# Mutating a minibinder against a Gordonia tail assembly chaperone

The target is a tail assembly chaperone from Gordonia, or possibly one domain of it. Its binding site is largely helical, with some adjoining loops, and mixes hydrophobic and polar side chains.

Target sequence: MPKIIKLGSTDDHLITLPIPVGGGKVVEVTMPTMDWMDPDVVDAYNEFVADITKRAAEFDEWQEAVAAHAKAVAEFEKDPENAPKPGRKPAAKPPHDPEDLNVSPKTFQLRWLKHFCSDAEWEQVQRIPSGLANEIFQAINGAGEEITEGESSGSADS

The starting minibinder has 90 residues and meets the site with helices 1 and 4.

Starting sequence: GRASYYIALNDVLNIRFLLARLKKANGKSKEFKEVEEALEEFVKSIDPDENKKLLKRLKKLVKKLRKEVDKGEDIDETIVEIKVVLRKLV

Predicted structure:
Amino acid sequence: MPKIIKLGSTDDHLITLPIPVGGGKVVEVTMPTMDWMDPDVVDAYNEFVADITKRAAEFDEWQEAVAAHAKAVAEFEKDPENAPKPGRKPAAKPPHDPEDLNVSPKTFQLRWLKHFCSDAEWEQVQRIPSGLANEIFQAINGAGEEITEGESSGSADS
Amino acid sequence: GRASYYIALNDVLNIRFLLARLKKANGKSKEFKEVEEALEEFVKSIDPDENKKLLKRLKKLVKKLRKEVDKGEDIDETIVEIKVVLRKLV
């Protein structure tokens, strides 16, 4: 008979974040630690991250191409006999609206919570201050690397 | 690890946000100091041996940005170059 190896359970690796949302109200969000996170949630978060970073990179590459082309034109105009001919002018319109790329850090930091909130809770959590969002983000990413029951979150309350 | 990547990416997105604020403020010293502090913290998380050329370039660009802010010069090109370097670091 093959040997059966006993494996851990996600239920033993949950954290709870008591998030003050104003008016004395606390929204409690429970989620697995990063190493125990549902793969479909990880995939959704990575797709969100990949979309933002890809669009930002495309815009940055376009900006660099525009600057490089302007420099090449200026050099050619100064010395048309010796300077290399400028290459193709980049597209006049950027590949993405720059206002769509100016995503606040809070939007990125809170996105994990979307998967563990009701719609009503998510609406409240999105309105918290940026400092609290950063603190939550650090806690979520640190919890996967720490033994957290009674150290970081518990002892700091006093 | 995965957590380390998300933390580094968050730092870069925050710096991009601060650079946008610096541009809207027309390059004022207060907004530049915020950018400078965020960059100093981010650089601490970057392996200097694997990224020597990019970190040297970044330091040079930050120095250039400081001069442009101090002189009230156009900062747009330097901001673009900084963003490109940050992308390559993460």
């Amino acid at each position: 008979m093959p040997k059966i190896i006993k494996l851990g359970s996600t239920d033993d690796h949950l954290i709870t974040l008591p998030i003050p949302v104003g008016g004395g109200k606390v929204v409690e969000v429970t989620m697995p630690t990063m190493d125990w996170m549902d793969p479909d949630v990880v995939d959704a978060y990575n797709e969100f991250v990949a979309d933002i970073t890809k669009r930002a990179a495309e815009f940055d590459e376009w900006q660099e191409a525009v600057a490089a082309h302007a420099k090449a034109v200026a050099e050619f105009e100064k010395d048309p006999e010796n300077a290399p001919k400028p290459g193709r002018k980049p597209a006049a319109k950027p590949p993405h609206d720059p206002e769509d790329l100016n995503v606040s850090p809070k939007t990125f930091q809170l996105r994990w919570l979307k998967h563990f909130c009701s719609d009503a809770e998510w609406e409240q959590v999105q309105r918290i201050p940026s400092g609290l969002a950063n603190e939550i983000f650090q806690a979520i990413n640190g919890a996967g690397e720490e033994i957290t029951e009674g150290e970081s979150s518990g002892s700091a309350d006093s | 690890g995965r957590a380390s990547y998300y933390i580094a990416l968050n730092d870069v997105l925050n710096i991009r946000f601060l650079l946008a604020r610096l541009k809207k403020a027309n390059g004022k010293s207060k907004e530049f100091k915020e950018v400078e502090e965020a960059l100093e913290e981010f650089v601490k998380s970057i392996d200097p041996d694997e990224n020597k050329k990019l970190l040297k370039r970044l330091k040079k660009l930050v120095k250039k940005l400081r001069k442009e802010v101090d002189k009230g010069e156009d900062i747009d090109e330097t901001i673009v170059e900084i963003k490109v370097v940050l992308r390559k670091l993460v």

All structures and effects on binding here are computed rather than measured. Each design mutates the running best, initially the starting sequence, and is compared with it. Mutations always refer to the binder.

## Design 1: p.Leu13Phe

Leu13, in helix 1, rests against the target's Phe108. The p.Leu13Phe variant is predicted to be a stronger binder than the starting design and becomes the running best. Phe13 contacts target Ile52 instead, suggesting that the larger ring reaches hydrophobic surface that leucine misses.

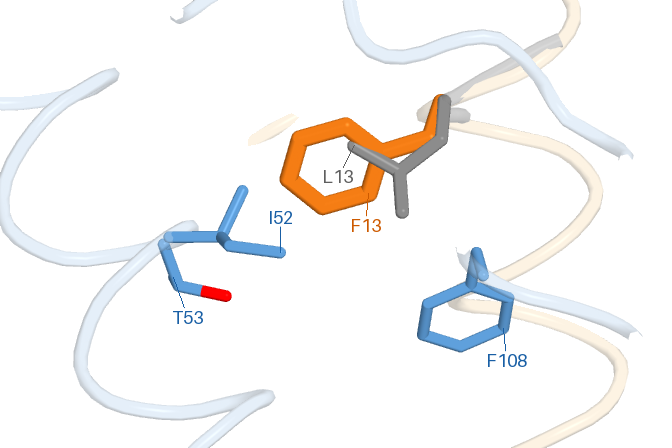
The p.Leu13Phe site with target Ile52, Thr53 and Phe108, showing the old side chain in gray, the new one in orange and target residues in blue. The close-ups each come from a single predicted structure, whose polar contacts are dashed; only those that persist from model to model count as bonds in the text.

## Design 2: p.Tyr6Arg and p.Phe17Tyr

In helix 1, Tyr6 lies against target Tyr45 and Trp112 and hydrogen-bonds to Asn46, while Phe17 touches target Ser104 and Pro105. Following both mutations, predicted binding is reduced, and the running best stands. Tyr17 keeps the same partners, but Arg6 trades all of tyrosine's for contact with target Met34 and a hydrogen bond to Asn141. That makes position 6 the likelier cause.

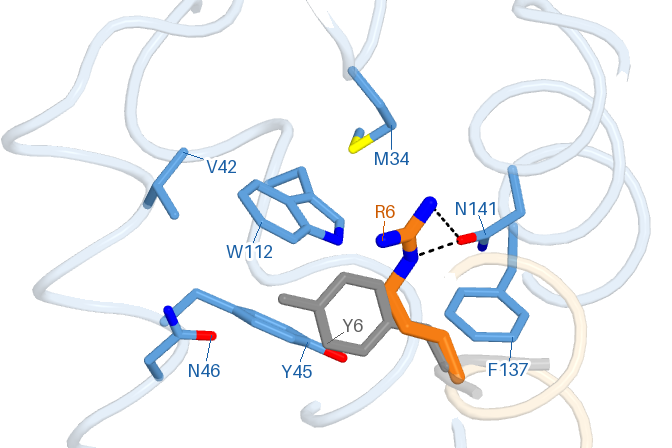
The p.Tyr6Arg site with target Met34, Tyr45, Asn46, Trp112 and Asn141.

## Design 3: p.Tyr6Arg

Here Tyr6, with its aromatic contacts and hydrogen bond, is replaced alone. Due to p.Tyr6Arg, the modelled interaction is undermined, and the mutation is dropped. Arg6 touches target Met34, Trp112 and Asn141 but loses Tyr45 and Asn46. A flexible, charged chain seems a poor substitute for a flat ring with a hydroxyl at its tip.

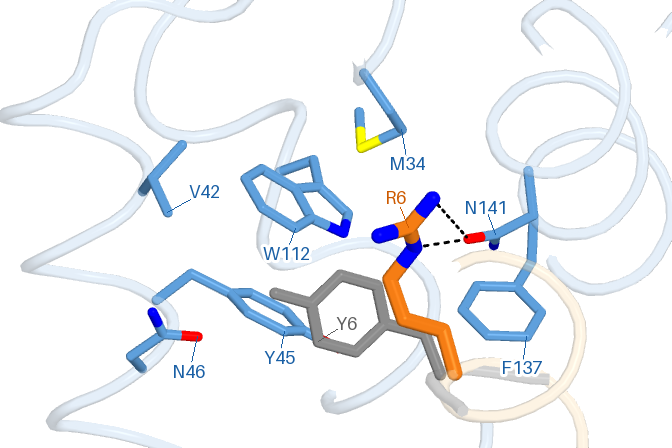
The p.Tyr6Arg site with target Met34, Tyr45, Asn46 and Trp112.

## Design 4: p.Leu9Phe

Leu9, in helix 1, contacts target Val49 and Phe108. Applied to this binder, p.Leu9Phe is predicted to be highly detrimental to binding, so leucine stays. The complex cannot be modelled reliably, which leaves the new contacts unknown. The ring may simply be too bulky for this space.

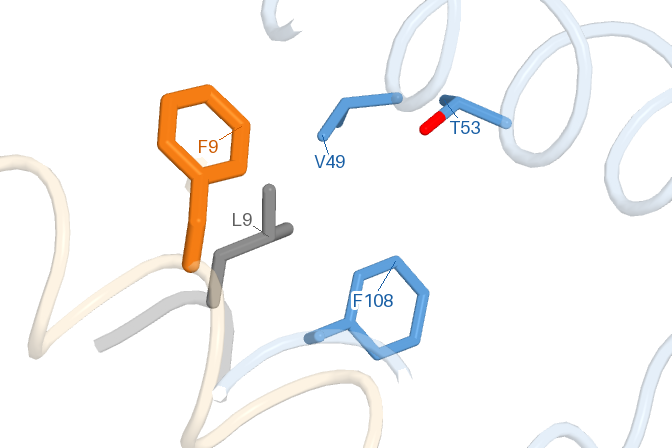
The p.Leu9Phe site with target Val49, Thr53 and Phe108.

## Design 5: p.Tyr6Trp and p.Phe17Gln

These mutations replace Tyr6, partner of target Tyr45, Asn46 and Trp112, and Phe17, partner of Ser104 and Pro105. The variant is predicted to be a weaker binder than the running best and is set aside. Trp6 retains the aromatic contacts and adds target Met34, but lacks the Asn46 hydrogen bond. Gln17 keeps only Pro105, and binder Val80 loses target Gln63. Either mutation could be responsible.

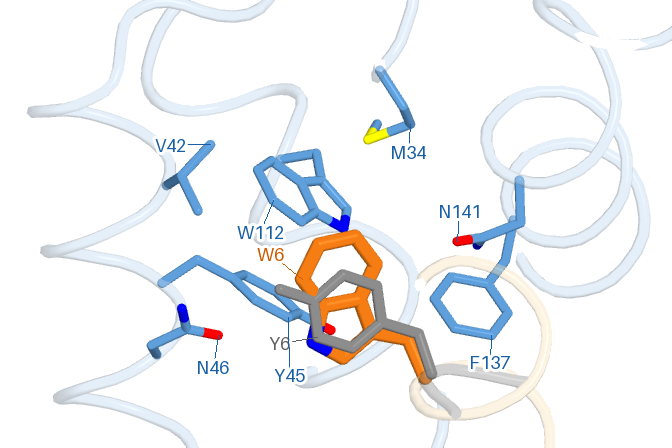
The p.Tyr6Trp site with target Met34, Tyr45, Asn46 and Trp112.

## Design 6: p.Ile46Val

Binder Ile46 sits in a loop and has no consistent contact with the target. Following p.Ile46Val, predicted binding is essentially unaltered, and isoleucine stays. Valine makes no lasting contact either, so trimming a methyl group here probably leaves the interface as it is.

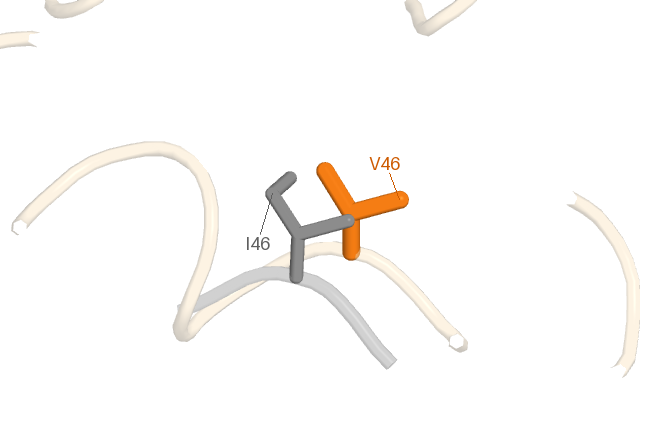
The p.Ile46Val site, with no target residue near enough to draw.

## Design 7: p.Ala3Ile and p.Tyr6Phe

Ala3, early in helix 1, touches target Asn141, and Tyr6 offers its hydroxyl to target Asn46. Due to this pair of mutations, the modelled interaction is severely undermined, and both are discarded. No dependable binding arrangement emerges. Isoleucine might crowd Asn141, and phenylalanine has no hydroxyl, but the effects cannot be separated.

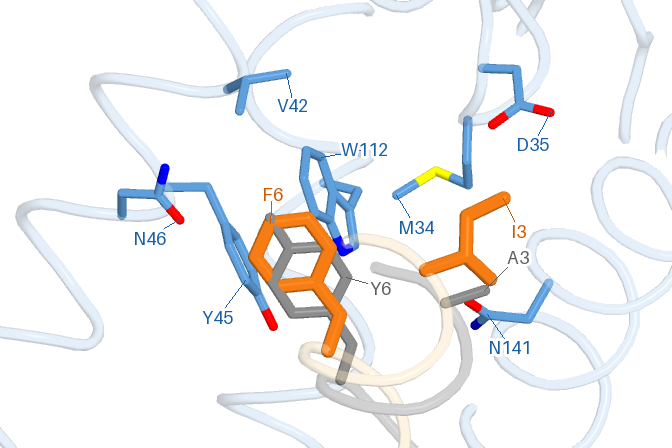
The p.Tyr6Phe and p.Ala3Ile sites with target Tyr45, Asn46, Trp112 and Asn141.

## Design 8: p.Leu9Ile and p.Phe17Tyr

Leu9 meets target Val49 and Phe108, and Phe17 meets the target loop at Ser104 and the neighboring Pro105. Together, p.Leu9Ile and p.Phe17Tyr are predicted to be beneficial for binding, and both join the running best.

The new residues keep their predecessors' partners. Elsewhere, binder Tyr5 gains contact with target Val49, while binder Asn10 loses its hydrogen bond to target Gln109. Helix 1 may be settling differently, but the contacts do not clearly explain the gain, and neither mutation can be credited alone.

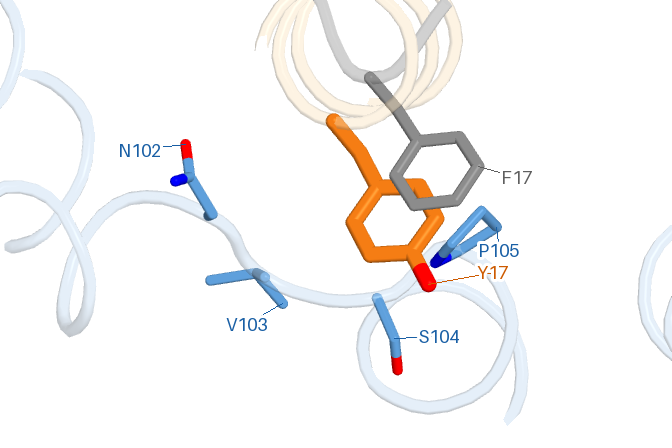
The p.Phe17Tyr site with target Asn102, Val103, Ser104 and Pro105.

## Design 9: p.Asn10Leu and p.Glu41Arg

Asn10, in helix 1, contacts target Phe108 and Phe137, whereas Glu41, in helix 2, has no regular target partner. The variant is predicted to be a much weaker binder than the running best and is not kept.

Leu10 touches target Pro105, Gln109 and Phe137, and Arg41 remains unengaged. Binder Ile7 gains target Phe137, but Ala3, Tyr5 and Val84 lose their respective contacts with target Asn141, Val49 and Glu64. Leucine may displace the helix, although the charge reversal could also contribute.

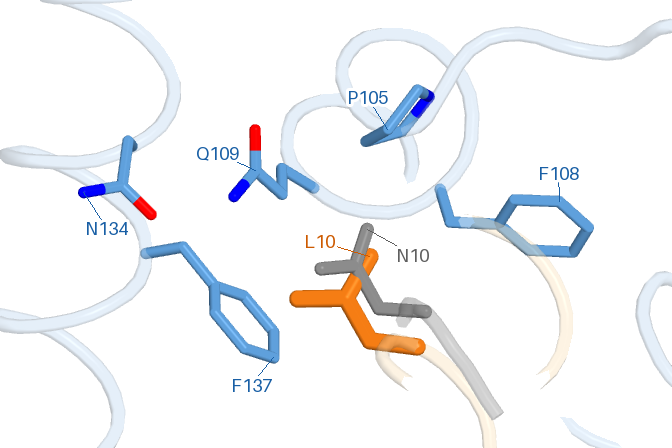
The p.Asn10Leu site with target Pro105, Phe108, Gln109 and Phe137.

## Design 10: p.Tyr6Arg

In the updated running best, Tyr6 still engages target Tyr45, Asn46 and Trp112. Following p.Tyr6Arg, predicted binding is reduced, so tyrosine remains. Arg6 keeps both aromatic partners this time, but not the Asn46 hydrogen bond. Binder Ala3 and Ile7 also lose target Asn141, and Tyr5 loses Val49. Tyrosine appears to help seat this whole end of the helix.

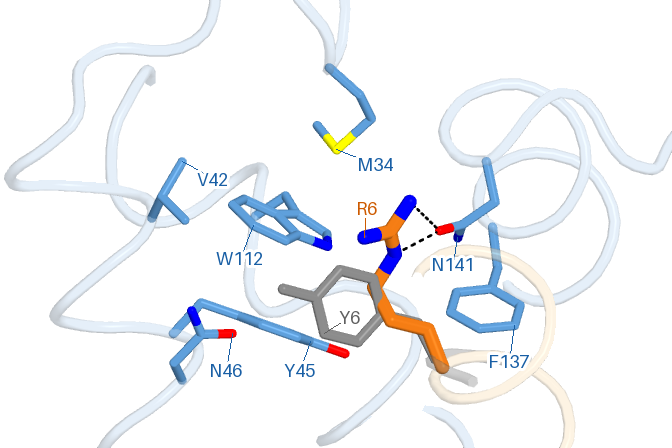
The p.Tyr6Arg site with target Tyr45, Asn46, Trp112 and Asn141.

## Design 11: p.Glu41Asp

Glu41, in helix 2, makes no persistent target contact. With p.Glu41Asp, the modelled interaction is essentially undisturbed, and the running best stands. Aspartate preserves the charge and likewise finds no steady partner, which probably explains the indifference.

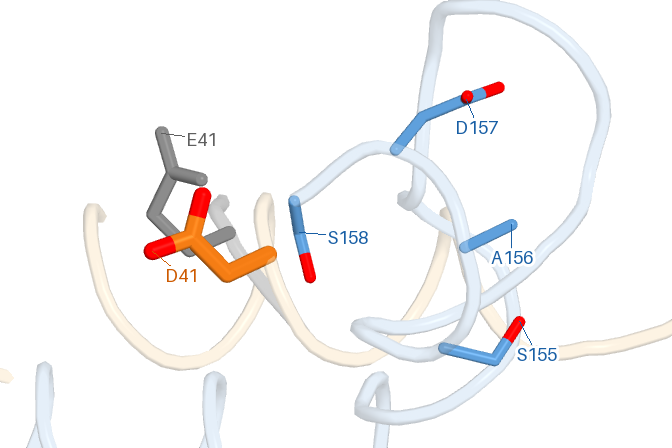
The p.Glu41Asp site with target Ser155, Ala156, Asp157 and Ser158.

## Design 12: p.Tyr5Met and p.Tyr6Phe

Tyr5 leans on target Val49, next to Tyr6 and its contacts with target Tyr45, Asn46 and Trp112. Applied together, these mutations are predicted to be highly detrimental to binding, and neither is retained. Met5 has no stable contact, and binder Ile9 loses target Phe108. Phe6 touches target Met34, Tyr45 and Trp112 but cannot hydrogen-bond to Asn46. The missing hydroxyl plausibly matters, though the change at position 5 may share the blame.

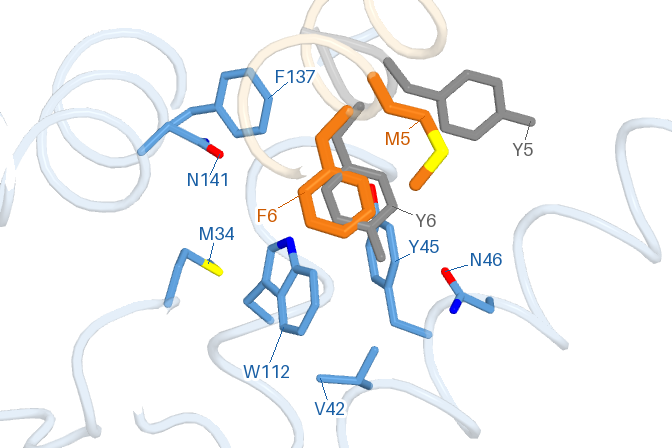
The p.Tyr6Phe and p.Tyr5Met sites with target Met34, Tyr45, Asn46 and Trp112.

## Design 13: p.Tyr6Thr and p.Ile9Val

Both mutations shorten side chains: Tyr6 reaches target Tyr45, Asn46 and Trp112, and Ile9 spans target Val49 and Phe108. The variant is predicted to be a far weaker binder than the running best and is dropped.

Thr6 only grazes Tyr45, and Val9 keeps just Val49. Binder Tyr17 gains target Val103, but Ala3 and Ile7 lose target Asn141, and Asn10 loses Phe137. Together, the smaller residues probably leave the interface underfilled.

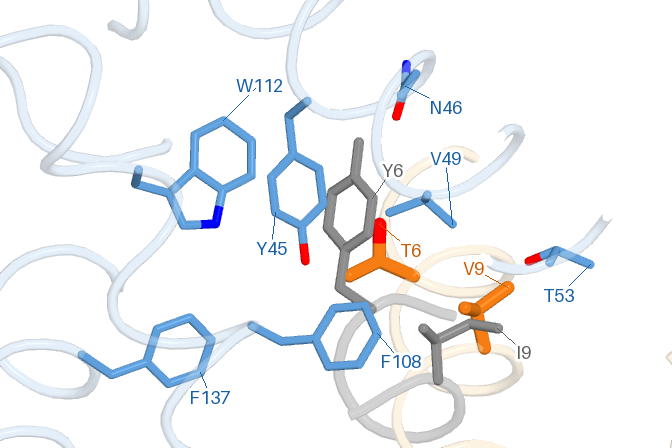
The p.Tyr6Thr and p.Ile9Val sites with target Tyr45, Asn46, Val49, Phe108 and Trp112.

## Design 14: p.Val80Leu

Val80, in helix 4, touches target Gln63. Following p.Val80Leu, predicted binding is enhanced, giving a new running best. Leu80 keeps Gln63 and also reaches target Asp60 and Glu64. Its extra length likely covers the carbon portions of these polar side chains, and leucine generally suits helices better than valine does.

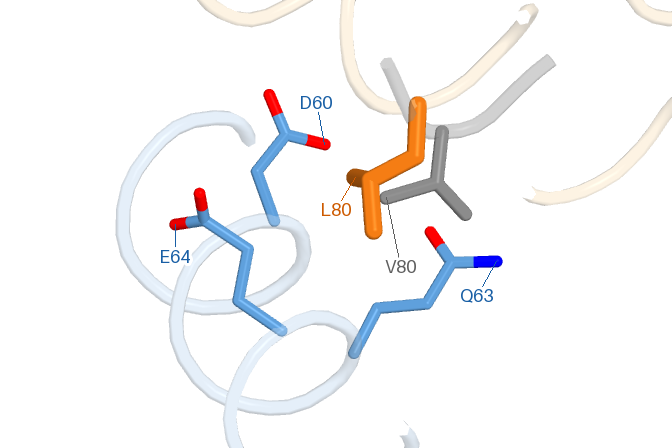
The p.Val80Leu site with target Asp60, Gln63 and Glu64.

## Design 15: p.Lys83Asn and p.Leu86Ala

In helix 4, Lys83 now forms a salt bridge with target Asp60, while Leu86 has no sustained target contact. Due to the two mutations, the modelled interaction is reinforced, and both are kept.

Asn83 only brushes Asp60, and Ala86 remains unengaged. However, binder Phe13 gains target Thr53, Arg16 gains Ala56, and Val84 gains Asp60. Smaller side chains may let the helices settle closer, while binder Arg16 and Arg87 supply salt bridges to Asp60. Which mutation helps is unresolved.

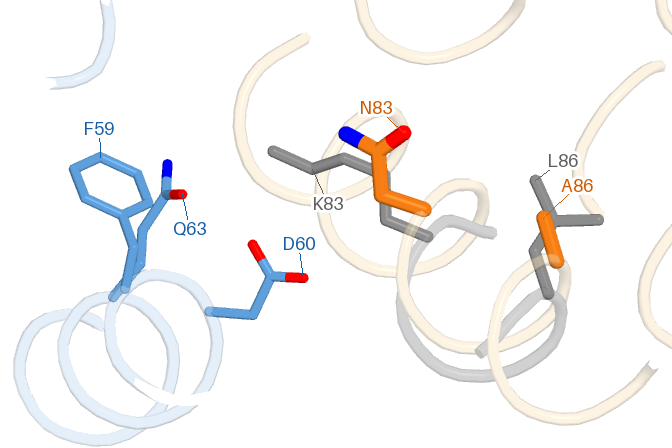
The p.Lys83Asn and p.Leu86Ala sites with target Phe59, Asp60 and Gln63.

## The resulting binder

Design 15 is the overall best, carrying p.Leu9Ile, p.Leu13Phe, p.Phe17Tyr, p.Val80Leu, p.Lys83Asn and p.Leu86Ala. It is predicted to bind far better than the starting design, with a confidently modelled interface.

Final sequence: GRASYYIAINDVFNIRYLLARLKKANGKSKEFKEVEEALEEFVKSIDPDENKKLLKRLKKLVKKLRKEVDKGEDIDETILEINVVARKLV

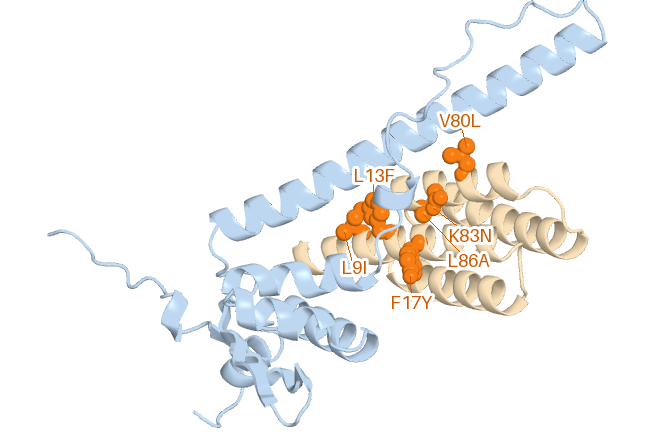
The whole final complex, with the target in pale blue, the binder in pale orange and side chains that differ from the start as orange spheres.

## What this target wants from a binder

The predictions favor an interface carried mainly by helix 1. Position 6 prefers tyrosine, with its ring against target Tyr45 and Trp112 and its hydroxyl bonded to Asn46. Position 9 suits a medium aliphatic residue against target Val49. Position 13 favors phenylalanine, which ends up among target Ile52, Thr53, Ala56 and Phe108, and position 17 accommodates tyrosine along target Val103 to Pro105.

On helix 4, the predictions favor leucine at position 80 and can do without lysine at 83. Salt bridges join binder Arg16 and Arg87 to target Asp60, Lys24 to Glu99, and Glu77 to Lys71, though their individual value is untested.

The predictions argue against replacing Tyr6 or putting phenylalanine at position 9. Ile3, Met5, Val9, Leu10, Gln17 and Arg41 also deserve caution, but each appears only alongside another mutation. Conservative swaps at positions 41 and 46 offer no predicted gain.